A phenylalanine in a loop of WhiB, a transcriptional regulator from Pseudonocardiaceae, marks the site examined here, a stretch where aromatic and charged side chains lie together. The binder is a nanobody, and both chains are numbered sequentially, without antibody numbering. All structures and outcomes are predictions, and real binding may differ.

Target: MPAPESLHYGRLDAAGRFAEADPHQLHRQVESTVERGCRDAAPEEFFPADGTRFSREALLEERDRIDTLCRSCPVREECLAAALLRGEIYGGWGGLTQPDYQVVQRLWRQRKSDRAA

Starting nanobody: QVQLQESGGGLVQAGGSLRLSCAASGSTSSIFMMGWYRQAPGKEREQVAGILKNGKTIYADSVKGRFTISRDNDTVYLQMNSLKPEDTAVYYCAAALPGGGFGGFGPEYWGQGTQVTVSS

Structure prediction before any mutation:
Amino acid sequence: MPAPESLHYGRLDAAGRFAEADPHQLHRQVESTVERGCRDAAPEEFFPADGTRFSREALLEERDRIDTLCRSCPVREECLAAALLRGEIYGGWGGLTQPDYQVVQRLWRQRKSDRAA
Amino acid sequence: QVQLQESGGGLVQAGGSLRLSCAASGSTSSIFMMGWYRQAPGKEREQVAGILKNGKTIYADSVKGRFTISRDNDTVYLQMNSLKPEDTAVYYCAAALPGGGFGGFGPEYWGQGTQVTVSS
Repeated sequence: MPAPESLHYGRLDAAGRFAEADPHQLHRQVESTVERGCRDAAPEEFFPADGTRFSREALLEERDRIDTLCRSCPVREECLAAALLRGEIYGGWGGLTQPDYQVVQRLWRQRKSDRAA
Repeated sequence: QVQLQESGGGLVQAGGSLRLSCAASGSTSSIFMMGWYRQAPGKEREQVAGILKNGKTIYADSVKGRFTISRDNDTVYLQMNSLKPEDTAVYYCAAALPGGGFGGFGPEYWGQGTQVTVSS
């Protein structure tokens, strides 16, 4: 598991304001938002082949591709929060590549576990 | 419109096995992924396994090597072997349809859940 970067902590903090939200309601809000740059994207654009490993160069290219779709999305944070609340373990969500999502997901679970204690 | 019906839950001793089934009906041709999620009391829901329309499978690290997801037409199965007490949870079947891009690929349809209890 790669080490977290400032990108991951920033996205984790932004998603945190939805920690008490209903993930189904967030999902419906995302789905109904027409201003999403990803509306015509195929599912494969966010679900890389199983076992895919990203070199540093490939990860930077994937981040740029995802940014083209998600940078200006008005529900980007809601999309990420809904995925985290559902416990998604695969795919790219909320402007994150699949490997970046997995880092944020690990941090999310750690933060929730620490608060419960 | 998709309806999901789960079955196969129950009580089993640690080390045992269970097989969950989820039958999908209705407008099923547009489903791109079906999967299993679980939630134990006081814990967040987590995806356990998924299977895409093209046959690709996805597993949480906590279940790899013990659980197998498979698909036969519109029915999805979760074979759960070497069960541990920490696998105790309500297991939910879910289906994801293409919902117009990123974020819309989250599951829209859910079953009612089936209880799995693993005793030590």

At the start, the binder's F32 and F105 rest against target P43 and F47, while its Y37 hydrogen-bonds to target E88. Every substitution is made in the current lead, the best design so far, which at first is this one.

The binder's P107, in CDR3, lies against target R86. Is the P107→Y design predicted to hold the target more tightly? Seemingly not; its grip loosens. No reliable pose emerges, perhaps because tyrosine is too bulky or lacks proline's rigidity.

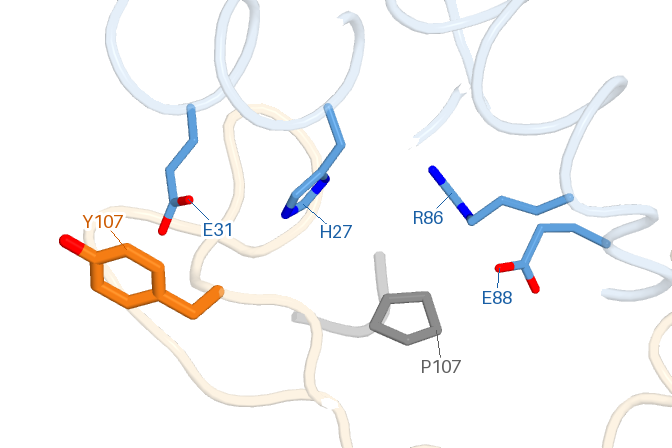
P107→Y overlaid on the earlier pose near target H27, E31, R86 and E88, with the old side chain gray, the new one orange and target residues blue. Each close-up shows one of several predicted models, with close polar atoms joined by dashes; the discussion ignores those that don't recur across predictions.

The binder's G100 grazes target R36. Is it true that G100→A would impair recognition? Not true; predicted recognition stays steady, and the lead is kept. Alanine only brushes target R36, C38 and R39, so its methyl group seems to matter little.

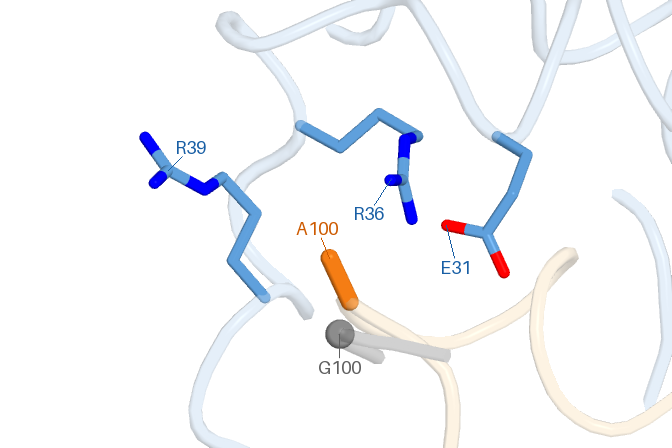
G100→A beside target E31, R36 and R39.

The binder's G101 lightly touches target R36 and R39. True or false: with G101→Y, predicted binding falls below the lead's? True, it falls. The pose is uncertain, possibly because this part of the loop cannot accommodate a large ring.

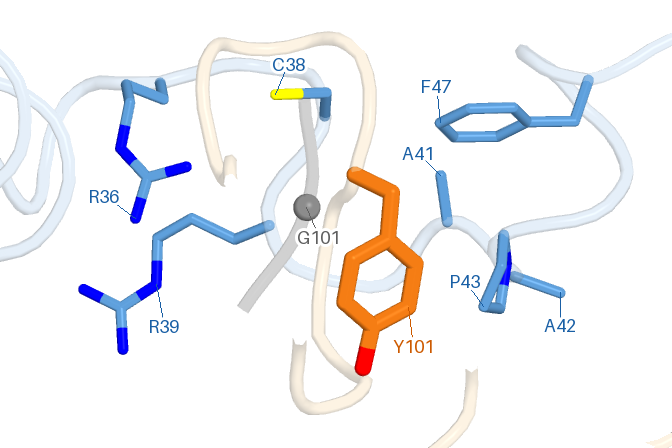
G101→Y overlaid on the earlier pose near target R36, R39 and F47.

The binder's I58, in CDR2, sits against target I89 and Y90, and its G103 skims target V30 and C79. Would I58→V with G103→D improve our hit? No, a predicted setback. The shorter valine keeps only target Y90, aspartate grazes the like-charged target E31, and binder F102 loses its backbone hydrogen bond to target R36. Either substitution could be responsible.

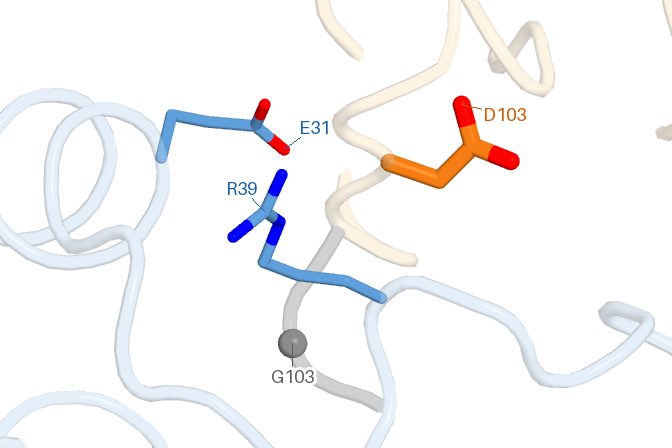
G103→D near target E31 and R39, with the old binder overlaid on the new pose.

The binder's G100 and G103 have only glancing contacts, with target R36 and with V30 and C79 respectively. Does G100→Y with G103→D tighten the modelled grip? Seemingly not; it loosens greatly. With no dependable pose, contacts cannot explain why.

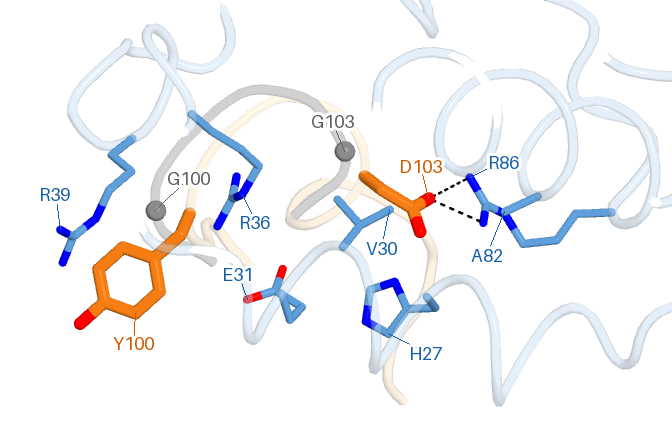
G103→D and G100→Y with target E31, R36, R39 and R86.

Would G101→I, replacing the binder glycine that brushes target R36 and R39, impair recognition? Yes, predicted recognition suffers. Isoleucine only grazes target R36, although binder L52 gains contact with target F47. As with tyrosine, bulk may hinder the loop's shape.

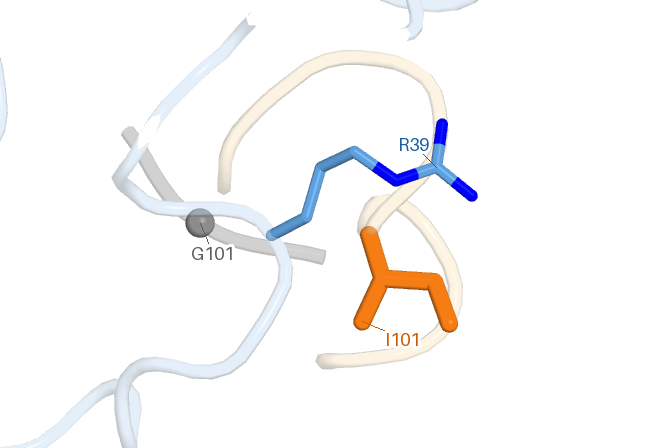
G101→I near target R39, with the old binder overlaid on the new pose.

The binder's K56 lies against target A49, D50 and Y90, and its G101 skims target R36 and R39. True or false: K56→W with G101→Y weakens predicted binding? True. No trustworthy pose appears. Since G101→Y already does harm alone, the tryptophan's effect is unclear.

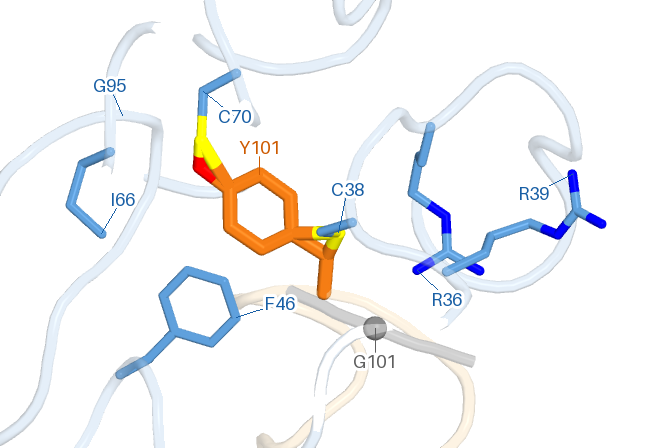
G101→Y with target R36, C38, R39 and F46.

The binder's G100 and G101 both brush target R36, and G101 also reaches target R39. Would G100→T with G101→S improve our hit? No, the prediction is a lateral change, so the lead stays. Threonine finds no lasting contact, serine grazes target E31 and R39, and binder F102 settles against target R39. Serine may be small enough for position 101.

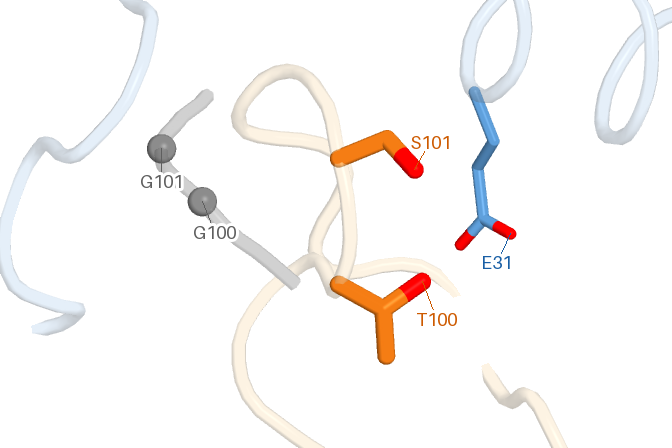
G101→S and G100→T near target E31, with the old binder overlaid on the new pose.

The binder's A96 has no lasting target contact, and its G100 grazes target R36. Is A96→K with G100→Y predicted to hold on more tightly? Seemingly yes, and this design becomes the current lead. Lysine forms a salt bridge with target E88, despite the nearby positive charge of target R86, while tyrosine finds no stable partner. The pose shifts: binder G104 makes backbone hydrogen bonds with target C38 and A41, and binder P107 leaves target R86. The salt bridge is a plausible cause, but neither substitution is tested alone.

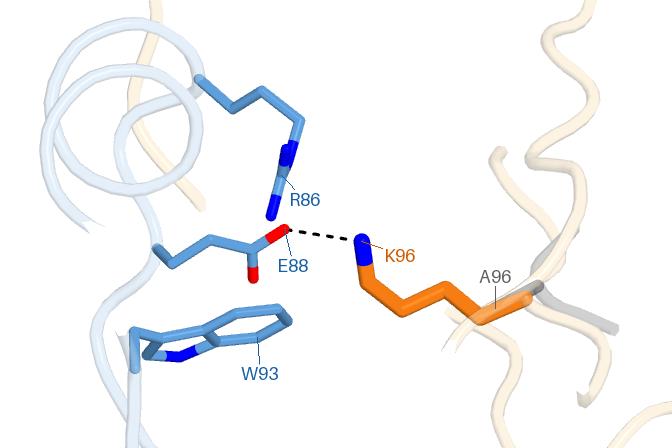
A96→K with target R86, E88 and W93.

The binder's G104 now pairs with the backbone of target C38 and A41. Is it true that G104→A would impair recognition? Not true; predicted recognition improves, giving a new lead. Alanine keeps both bonds, adds a backbone hydrogen bond to target R36 and nestles against target F46, while binder K96 gains target W93. The methyl group probably fills a small hydrophobic space and steadies the loop.

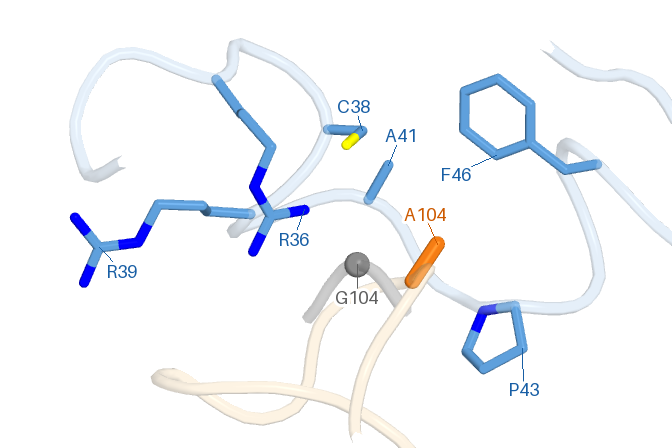
G104→A with target R36, C38, A41 and F46.

The binder's A104 touches target F46 and hydrogen-bonds to target R36, C38 and A41. True or false: A104→L lowers predicted binding? True, and by a wide margin. Leucine reaches target F46, F47 and W93, but those hydrogen bonds vanish and binder F105 leaves target F46. The larger side chain seems to push the backbone away from its partners.

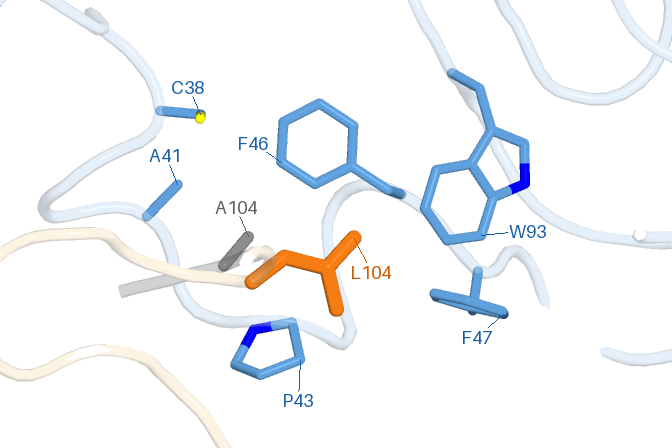
A104→L with target C38, A41, F46, F47 and W93.

In the current lead, binder P107 rests on target E31. Would P107→G improve our hit? No, a large predicted setback. Glycine hardly reaches target E31, the pose moves, and binder G103 loses a backbone hydrogen bond with target R39. As tyrosine also fares poorly here, proline's ring may be holding CDR3 in shape.

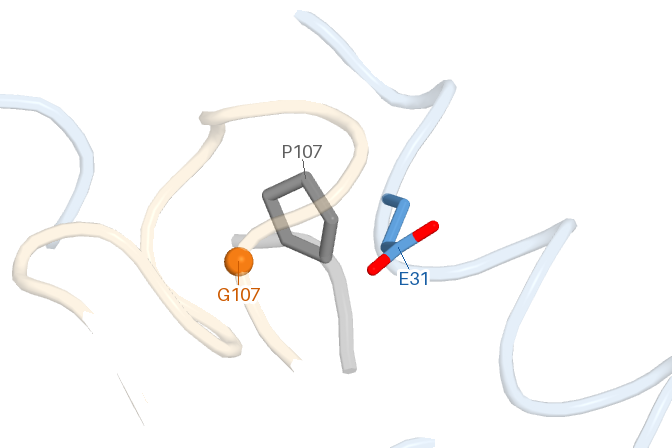
P107→G beside target E31.

The binder's K96 pairs with target E88 and lies on W93, while its A104 touches target F46 and bonds to R36, C38 and A41. Does K96→H with A104→G strengthen the modelled grip? Seemingly not; it loosens sharply. The pose shifts, and the salt bridge and position 104's hydrogen bonds disappear. Histidine, shorter and mostly uncharged, only grazes target E88. Undoing the helpful alanine probably contributes too.

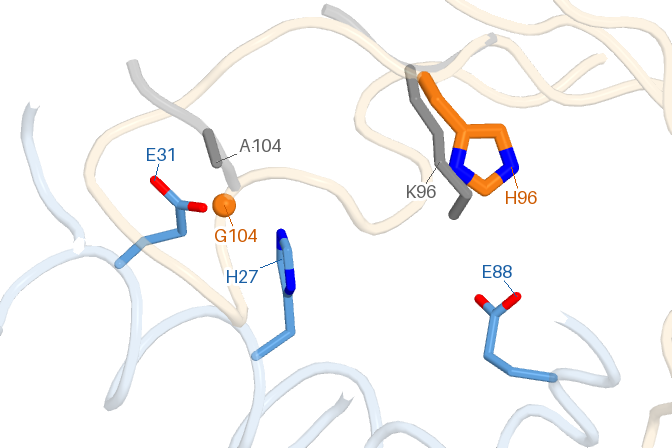
A104→G and K96→H near target H27, E31 and E88, with the old binder overlaid on the new pose.

The binder's G101 brushes target R39, and its G106 backbone hydrogen-bonds to target H27. Would G101→V with G106→W impair recognition? Yes, predicted recognition is badly impaired. No convincing pose remains. Both substitutions add bulk that could distort the loop, and their effects cannot be separated.

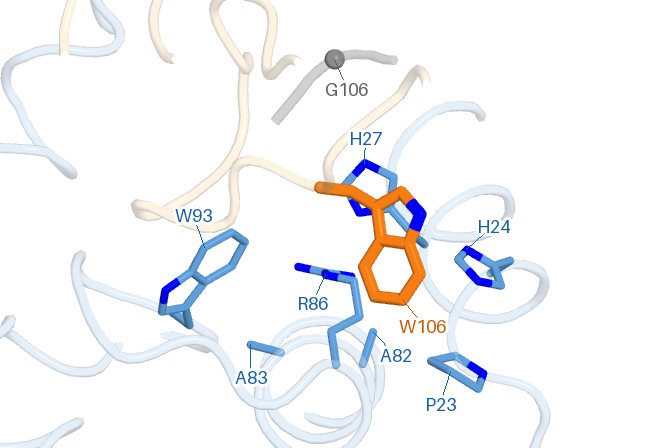
G106→W overlaid on the earlier pose near target H24, H27, R86 and W93.

The binder's F102 skims target R39, A41 and P43, and its G103 pairs with the backbone of target R39. True or false: F102→N with G103→D reduces predicted binding? False; it improves, and this design takes the lead. Asparagine touches only lightly, while aspartate forms a salt bridge with target R36 and lies against R39. Binder A104 gains target F47 but loses its bond to A41. Aspartate appears in two earlier setbacks, so any benefit probably depends on the shifted pose or the accompanying substitutions.

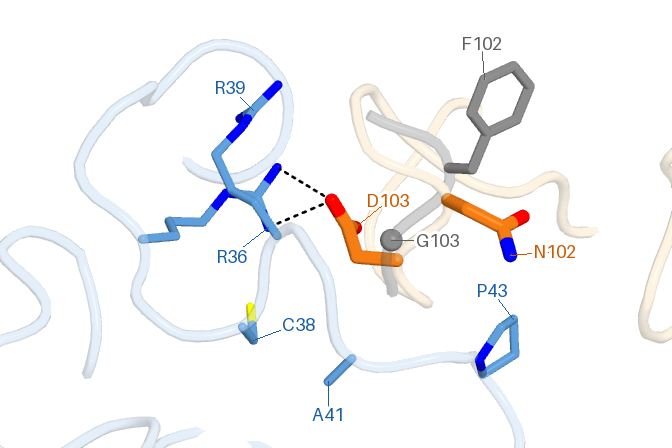
G103→D and F102→N with target R36, R39, A41 and P43.

The binder's K96 pairs with target E88 and touches W93, and its G106 bonds to target H27. Would K96→E with G106→Q improve our hit? No, a severe predicted setback, with no reliable pose. Glutamate could repel target E88, and glutamine could crowd the loop; either might account for it.

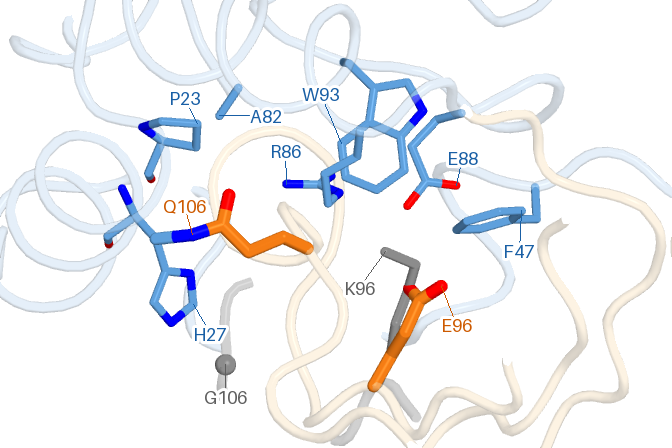
K96→E and G106→Q with target H27, R86, E88 and W93.

The best design overall carries A96→K, G100→Y, F102→N, G103→D and G104→A. It is predicted to bind far better than the start, with a confidently modelled interface.

Final nanobody: QVQLQESGGGLVQAGGSLRLSCAASGSTSSIFMMGWYRQAPGKEREQVAGILKNGKTIYADSVKGRFTISRDNDTVYLQMNSLKPEDTAVYYCAAKLPGYGNDAFGPEYWGQGTQVTVSS

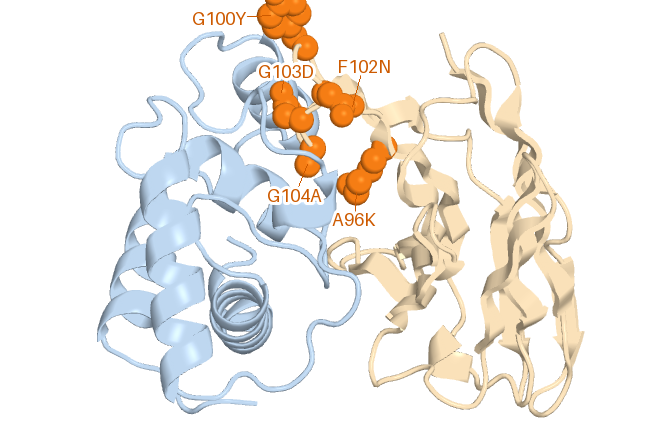
The final complex, with the target pale blue, the binder pale orange and side chains that differ from the start as orange spheres.

The predictions favor a CDR3 that fits closely against the target's aromatic residues and offers matching charges on either side. Binder position 104 does best with alanine, which touches target P43, F46 and F47, while neighboring F105 covers target C38, F46, C79 and W93. The best design places lysine at binder position 96 against target E88 and aspartate at 103 against target R36, though each arrives with a second substitution. Its Y100 ends up against target R39, and its E108 pairs with target R86.

Outside CDR3, the modelled interface retains the binder's F32 on target F47, Y37 bonded to target E88, and Q47, K56 and I58 around target I89 and Y90. The predictions favor keeping binder P107, a small residue at 101 and, less certainly, glycine at 106. They argue against bulk at 101 or 104 and, on evidence from paired substitutions only, against giving up the positive charge at 96.